The starting design was a nanobody set against an archaeal transcriptional regulator of the PadR-like family. Numbering runs sequentially along each chain, with no antibody scheme.

Target: MSQLPRELKKGLIELSILGILSRGRKYGLEIIKELDSLSNGFLKIKEGTLYPALHRMEARGLIESEWEIVESGIPRKYYKLTDEGIKKYEEGKKIWKVMVESMNNILGENDE

Starting binder: EVQLVESGGGLVQAGGSLRLSCVASGIGANLDYVAWYRQPPGNERDWVATIEDDEPFYADSVKGRFTVSRDNAKNTLYLQMNSLEPEDTATYYCWDDDEEIWGQGTLVTVSS

This is the structural model for those sequences.
């Protein structure tokens, strides 16, 4: 999956993070794990790609973060969707459905 | 195939400076998803810095001391490390999230 154009991968990562956080708050390593597992490796990324994306999403008010000291005594930064993030996620899902149908029509992938 | 080669590591006194280079080569090589990581002795690899769309991002432990930059004409990612501390001792790596490859690493040793 290393051949995906950069701009397309960036958009997929953001929508994917919204989807992951729609199911509950997560810290960074959980997001990385879920991206990998839910995409069967298609969206396998590391912290160096994840944290810039989270930073941009937080700056846009789509997510917010809070520190929590977990049972091991280690502080962890959890992320969750804001109300605006939830709206963006629902909008993104609708757009994705249209995109998939449109591209399937154009590429001839509509066989039953 | 894409390859990443780090250089510029060495032995330096605490308070000193080093500049690391990471050259991306091969057909289709670019720096779009390439970031700096480091592996301290006996520890996991940790993210250090990313530059994305000319905006730098840093791990908290290096903020204000390290500067990431790039030269796209040379396909080279740089890490300027200032005010080095013994805790910065590590093998420094580049990772390409798109190609899923590491460089071979360059060792930085900071003596007290």
């Amino acid at each position: 999956m290393s051949q995906l154009p950069r701009e397309l991968k960036k958009g997929l990562i953001e929508l994917s993070i919204l989807g992951i956080l729609s199911r509950g708050r997560k810290y960074g390593l959980e997001i990385i794990k879920e991206l990998d597992s839910l995409s069967n490796g298609f969206l396998k990324i590391k912290e160096g790609t994840l944290y810039p994306a989270l930073h941009r999403m937080e700056a846009r008010g789509l997510i917010e973060s809070e520190w929590e000291i977990v049972e091991s005594g280690i502080p962890r930064k959890y992320y969750k969707l804001t109300d605006e993030g939830i709206k963006k996620y629902e909008e993104g899902k609708k757009i994705w459905k249209v995109m998939v149908e449109s591209m399937n029509n154009i590429l001839g992938e509509n066989d039953e | 195939e894409v390859q990443l080669v780090e250089s510029g590591g060495g032995l330096v006194q605490a308070g000193g400076s080093l500049r690391l280079s990471c050259v991306a080569s091969g057909i289709g090589a670019n720096l779009d998803y390439v970031a700096w990581y480091r592996q301290p002795p006996g520890n996991e690899r940790d993210w250090v810095a990313t530059i994305e769309d000319d905006e730098p991002f840093y791990a908290d432990s290096v903020k204000g001391r390290f500067t990431v930059s790039r030269d796209n004409a040379k396909n080279t990612l740089y890490l300027q490390m200032n005010s080095l501390e013994p805790e910065d001792t590590a093998t420094y790596y580049c990772w390409d999230d798109d190609e899923e490859i590491w460089g071979q690493g360059t060792l930085v040793t900071v003596s007290s």

The binder engaged through both loops and framework. In CDR1, D32 formed a salt bridge with target R6, and Y33 lay against target R6 and T49. In CDR2, E52 and D53 paired with target R56 and K10 respectively, T50 hydrogen-bonded to the target's G48 backbone, and F57 rested on its P52 and H55. Framework W47 covered target E47, G48 and Y51, while binder Y37, W95, D97 and W102 gathered around target K46.

All structures and binding outcomes here are in silico predictions, and none was measured. Each step edited the baseline, the best design up to that point.

## Step 1: F57R/D98E

F57R/D98E was computed to be strongly unfavorable. CDR2's F57 had packed on target P52 and H55, while CDR3's D98 only grazed target Q3 and K9. The variant had no reliable pose. Putting a flexible cation near target R56 in place of a flat ring may have hurt, though the edits could not be separated.

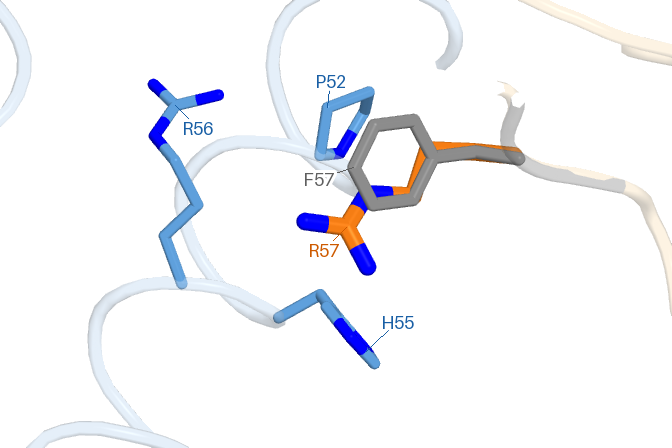
F57R laid onto the baseline pose near target P52, H55 and R56, with the old side chain gray, the new one orange and target residues blue. Throughout, dashed lines are the polar contacts of just the one model drawn; only those that persist from model to model count as bonds in the text.

## Step 2: F57Y/D97N

F57Y/D97N was computed to be favorable and became the baseline. Y57 kept the ring contacts and also reached target R56. In CDR3, neutral N97 retained the hydrogen bond to target T49 but gave up aspartate's contacts with target I45 and K46. Elsewhere, Y33 gained a hydrogen bond to target T49 and D53 a salt bridge with target R6. Neither edit could be credited alone.

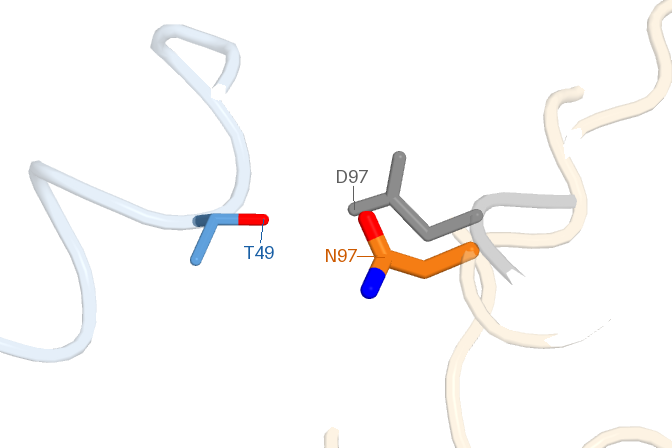
D97N beside target T49, with the old binder laid onto the new pose.

## Step 3: Y33R/D98P

The pair Y33R/D98P was computed to be very unfavorable. Y33 had touched target R6 and T49, and in this baseline D98 formed a salt bridge with that R6. No convincing pose emerged. Adding a cation and removing an anion beside the same target arginine plausibly spoiled the charge match.

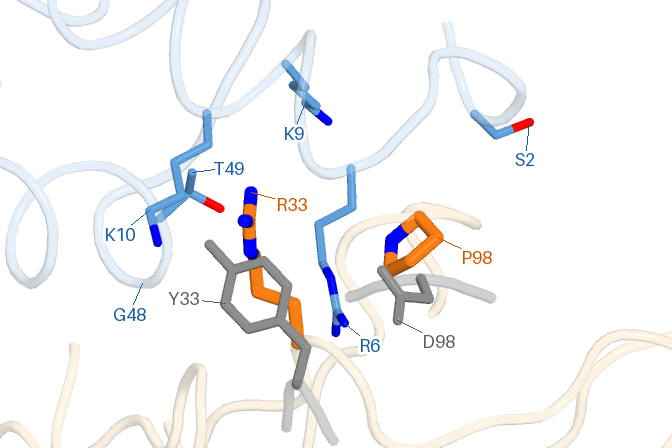
Y33R/D98P with target R6, K10, T49 and nearby residues.

## Step 4: E52D/D53G

With E52D/D53G, the change was computed to be favorable, and both edits were carried forward. The shorter D52 preserved the salt bridges E52 had been making with target K10 and R56. Glycine lost D53's pairing with target R6 but also removed an acid close to target E7, perhaps easing repulsion. Y33 picked up packing on target K10 and lost its hydrogen bond to target T49.

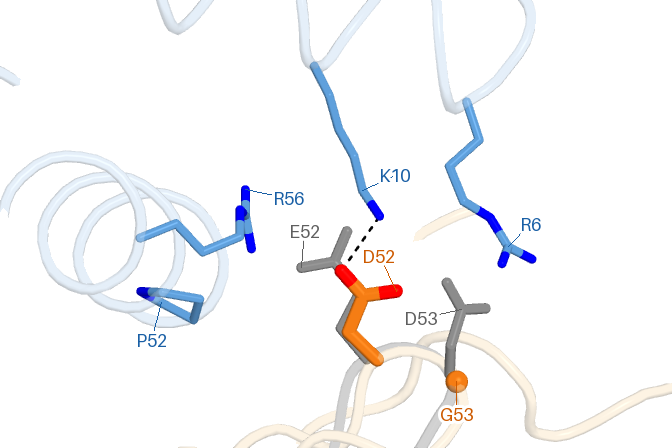
E52D/D53G with target R6, K10, P52 and R56.

## Step 5: Y33N/V34M

Y33N/V34M was computed to be roughly neutral, so the baseline stayed. The smaller N33 barely reached target R6, where tyrosine had packed on target R6 and K10. Position 34 in CDR1 had no steady target contact either way. A salt bridge gained between D32 and target R6 may have offset the lost packing.

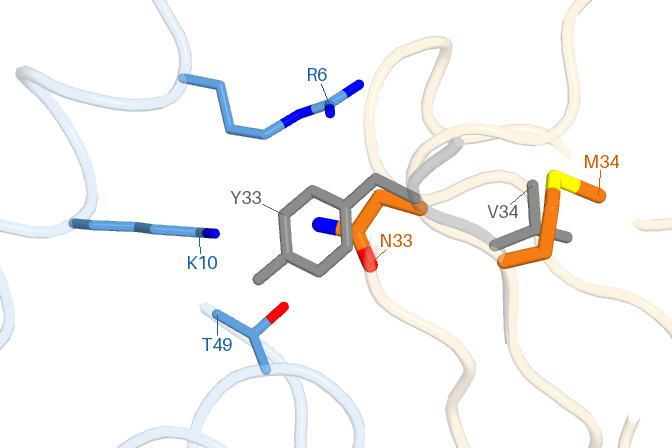
Y33N/V34M with target R6, K10 and T49.

## Step 6: T50E/N97S

T50E/N97S was computed to be sharply unfavorable. T50 had bonded to the target's G48 backbone and packed on its P52, while N97 bonded to target T49. The variant could not be placed with confidence. A long, charged glutamate may fit poorly against the target helix, and serine may fall short of target T49.

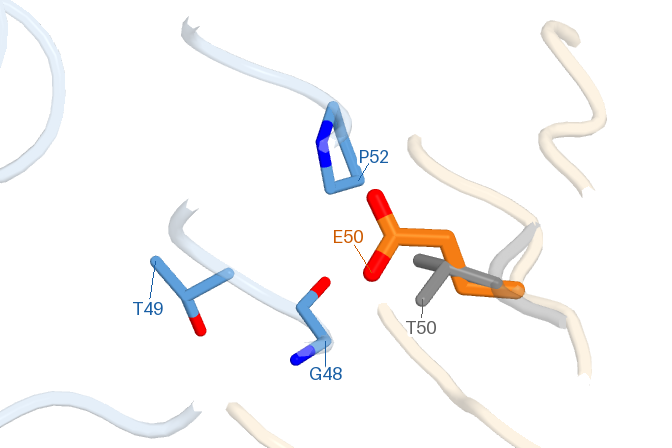
T50E laid onto the baseline pose near target G48, T49 and P52.

## Step 7: P56T/Y57F

For P56T/Y57F, the computed effect was about neutral, and neither edit was kept. Binder position 56 made no steady target contact before or after. F57 covered target P52, H55 and R56 as tyrosine had, suggesting that the hydroxyl was dispensable. Binder E55 gained a salt bridge with target R56, without a net benefit.

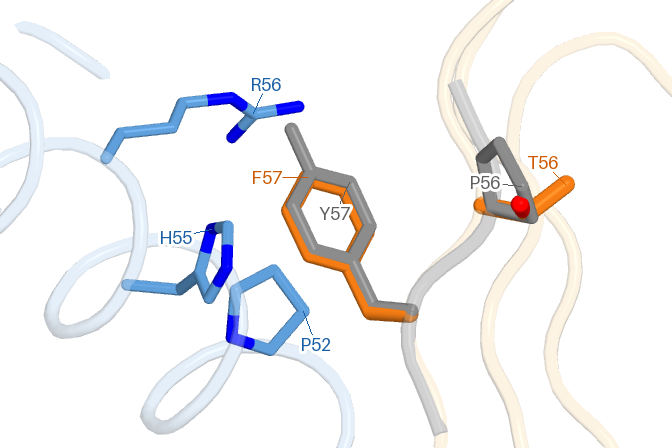
P56T/Y57F with target P52, H55 and R56.

## Step 8: D52Q/D98M

Combining D52Q/D98M was computed to be highly unfavorable. D52 had paired with target K10 and R56, and D98 with target R6. Neither replacement carries a charge, and no dependable pose remained. The binder probably needed acidic partners for this basic surface, although each loss's share was unknown.

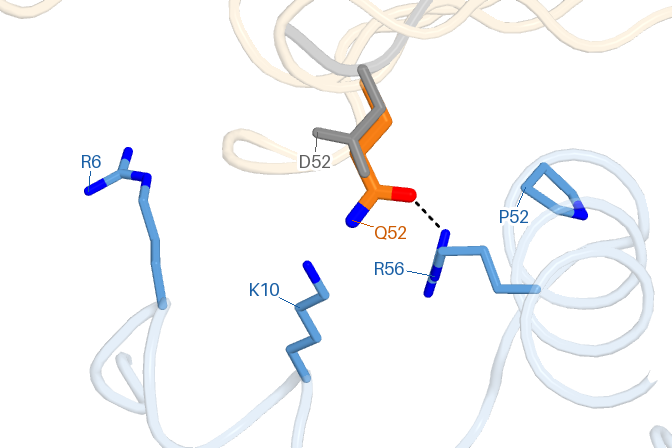
D52Q with target R6, K10, P52 and R56.

## Step 9: Y57G/D98E

Y57G/D98E was computed to be heavily unfavorable. Glycine removed the ring covering target P52, H55 and R56, while glutamate lengthened the acid paired with target R6. The pose became uncertain. Lost packing was a plausible cause, but D98E also appeared in step 1 and could have contributed both times.

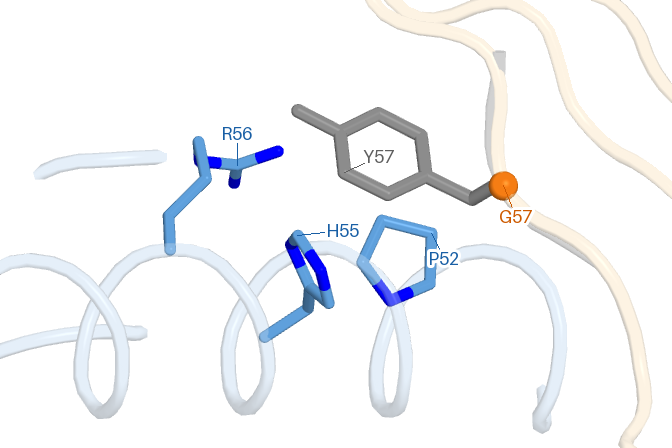
Y57G laid onto the baseline pose near target P52, H55 and R56.

## Step 10: D32G/Y33D

The CDR1 edits D32G/Y33D were computed to be unfavorable. Position 32 only brushed target R6, as either aspartate or glycine. D33 lost tyrosine's packing on target R6 and K10 and formed no salt bridge in exchange. Negative charge near basic residues was apparently not enough without suitable reach.

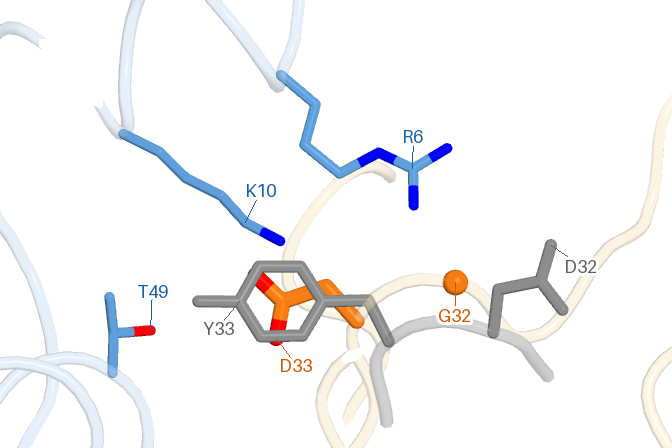
D32G/Y33D with target R6, K10 and T49.

## Step 11: Y33N/V34I

Y33N/V34I was computed to be strongly unfavorable. N33 again only skimmed target R6, and I34 made no steady target contact. Target R6 gained D52 as a salt-bridge partner but lost D98. This variant differed from the neutral one in step 5 only at position 34, so methionine suited this background better than isoleucine. The β-branched isoleucine may have shifted CDR1, but direct contacts did not explain the gap.

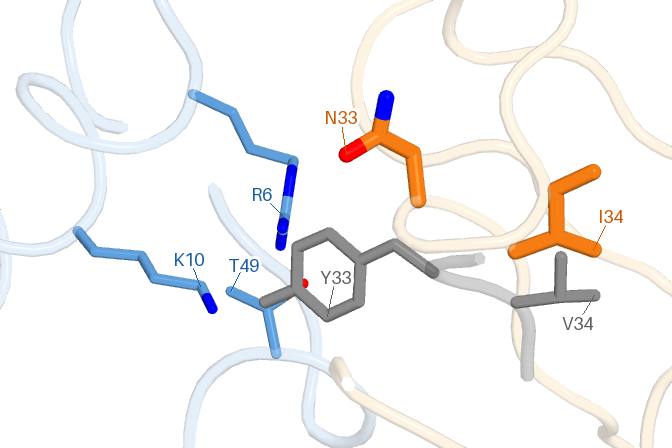
Y33N/V34I with target R6, K10 and T49.

## Step 12: D32Q/T50Y

D32Q/T50Y, too, was computed to be very unfavorable. D32 had scarcely touched target R6, whereas T50 sat directly against the target's G48 backbone and P52. No credible pose was found. Tyrosine was possibly too bulky for that close approach, though removing the acid at 32 may also have mattered.

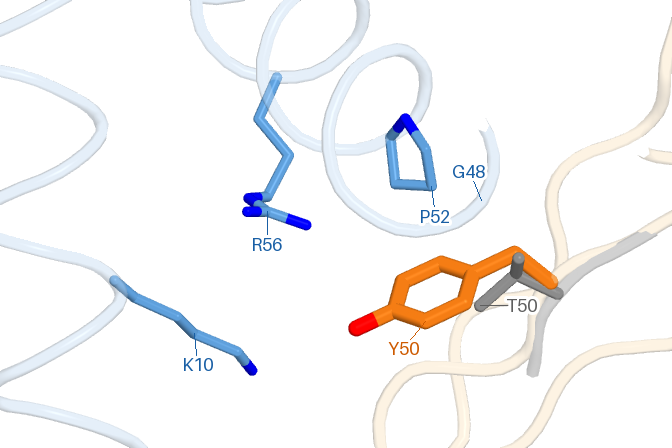
T50Y laid onto the baseline pose near target K10, G48, P52 and R56.

## Step 13: Y57W/N97S

The change Y57W/N97S was computed to be unfavorable. W57 still packed on target P52, H55 and R56, but S97 lost asparagine's hydrogen bond to target T49 and made no steady contact. That loss was the more visible explanation, although a cost from the larger ring could not be excluded.

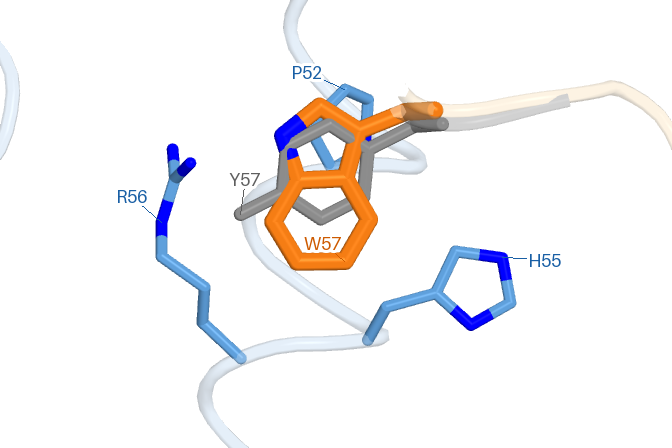
Y57W with target P52, H55 and R56.

## Step 14: N30I/D52R

N30I/D52R was computed to be severely unfavorable. CDR1's N30 had been peripheral, just grazing target R6. D52R reversed the charge that had paired with target K10 and R56, and the model found no secure pose. Repulsion among positive side chains was the likelier cause.

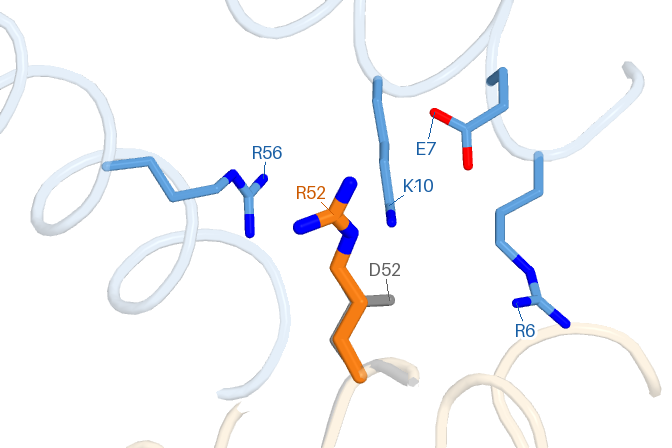
D52R laid onto the baseline pose near target R6, E7, K10 and R56.

## Step 15: T50Y/Y57I

Together, T50Y/Y57I were computed to be highly unfavorable. Both original residues had packed on target P52, and T50 also bonded to the target's G48 backbone. The variant lacked a trustworthy pose. Tyrosine may have crowded the helix, while isoleucine, though hydrophobic, offers no flat face for target P52 and H55.

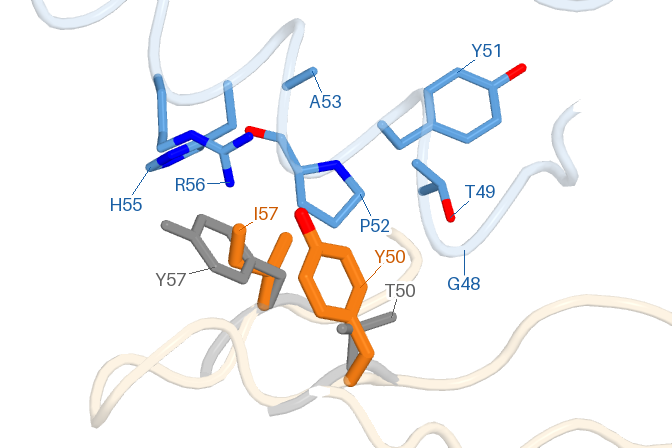
T50Y/Y57I laid onto the baseline pose near target G48, P52, H55, R56 and their neighbors.

## Step 16: V34M/Y57F

V34M/Y57F was computed to be favorable and became the baseline. F57 maintained the packing on target P52, H55 and R56, and M34 had no steady target contact. Salt bridges appeared from D32 to target R6 and from E55 to target R56. These had arisen separately in the neutral steps 5 and 7, which included V34M and Y57F respectively, so the benefit may have come from combining indirect effects.

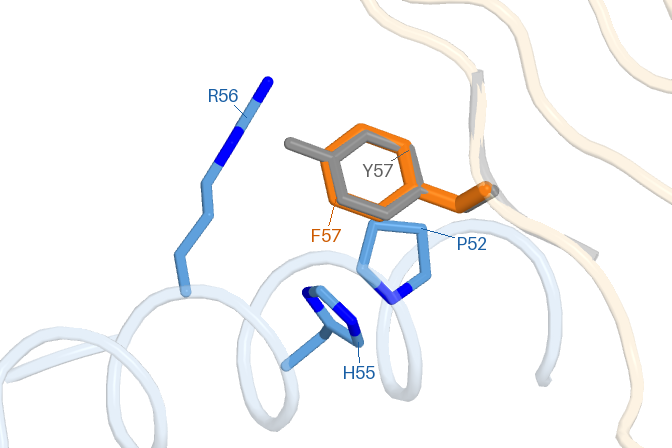
Y57F with target P52, H55 and R56.

## Step 17: D52W/E55L

In CDR2, D52W/E55L was computed to be strongly unfavorable. Both acids had paired with target R56, and D52 with target K10 as well. With hydrophobic replacements, the binder had no well-defined pose, probably because these target charges were left without partners.

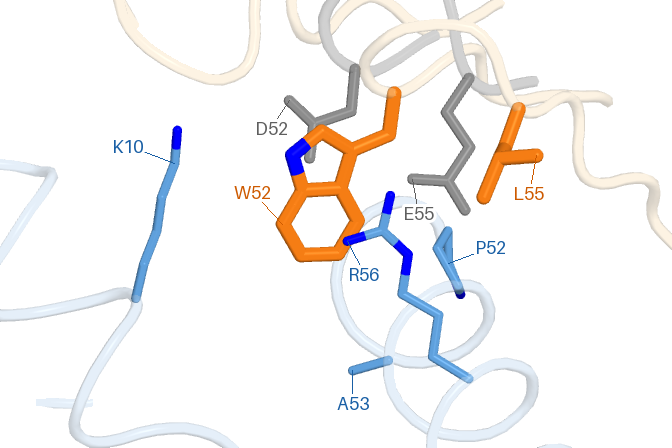
D52W/E55L with target K10, P52, A53 and R56.

## Step 18: Y33K/D52E

Y33K/D52E was computed to be very unfavorable. K33 lost the ring's packing and barely met target K10. E52 paired with target R56 but not K10, and D32 lost its salt bridge with target R6. New packing and a backbone hydrogen bond between D98 and target R6 did not compensate. Since E52 had worked in earlier baselines, the added positive charge was the stronger suspect.

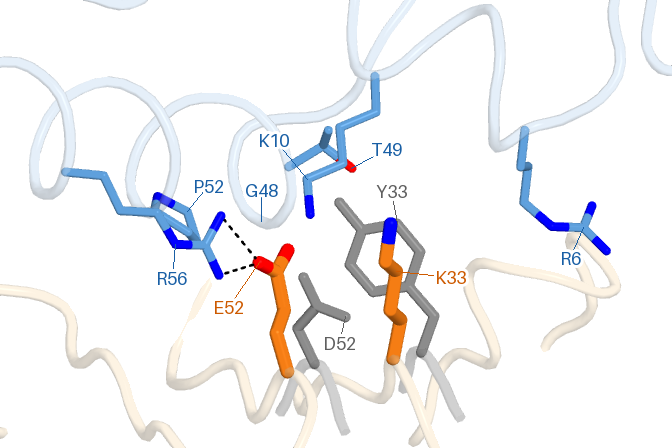
Y33K/D52E with target R6, K10, R56 and nearby residues.

## Step 19: D32E/T50S

Though chemically conservative, D32E/T50S was computed to be sharply unfavorable. The longer E32 lost the salt bridge with target R6. S50 kept the hydrogen bond to the target's G48 backbone but, lacking threonine's methyl group, no longer packed on target P52. Exact side-chain shape seemed to matter at one or both positions.

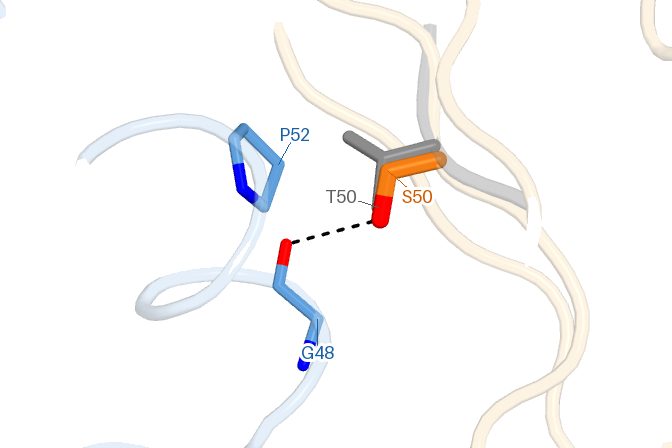
T50S with target G48 and P52.

## What the predictions favor

The best design came from step 16 and carried V34M/E52D/D53G/D97N, with position 57 back at phenylalanine. Its predicted binding was far better than the start's, with moderate confidence in the modelled interface.

Final binder: EVQLVESGGGLVQAGGSLRLSCVASGIGANLDYMAWYRQPPGNERDWVATIDGDEPFYADSVKGRFTVSRDNAKNTLYLQMNSLEPEDTATYYCWDNDEEIWGQGTLVTVSS

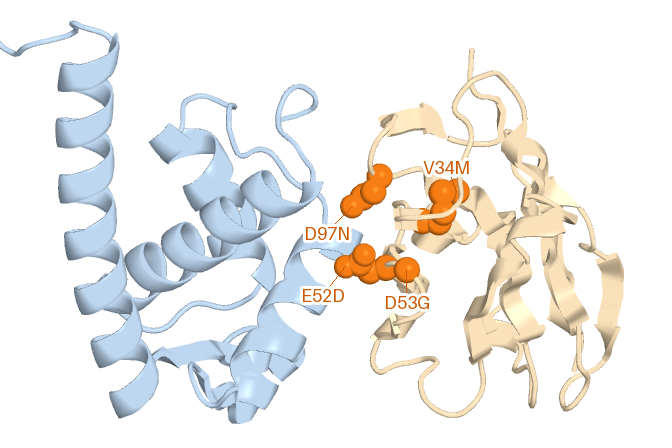
The final complex, with the target pale blue, the binder pale orange and side chains that differ from the start as orange spheres.

Because edits came in pairs, preferences at single positions remain inferences. The predictions favored acids facing the target's basic helical residues: D32 and D98 for target R6, D52 for target K10 and R56, and E55 for target R56. They also favored phenylalanine or tyrosine at binder 57 over target P52 and H55, compact T50 against target G48 and P52, and N97 bonding to target T49. Y33 packed on target R6 and K10, though asparagine was tolerated there alongside M34. Binder Y37, W47, W95 and W102 supplied aromatic packing along target K46 to P52 and were never varied.

The changes to avoid, on these predictions, were positive charge at binder 33, 52 or 57, loss of the acid at 52 or the ring at 57, replacement of T50, and shortening N97 to serine. Glycine at 53, which removed an acid near target E7, and methionine at 34 belonged to the favored combination without steadily touching the target.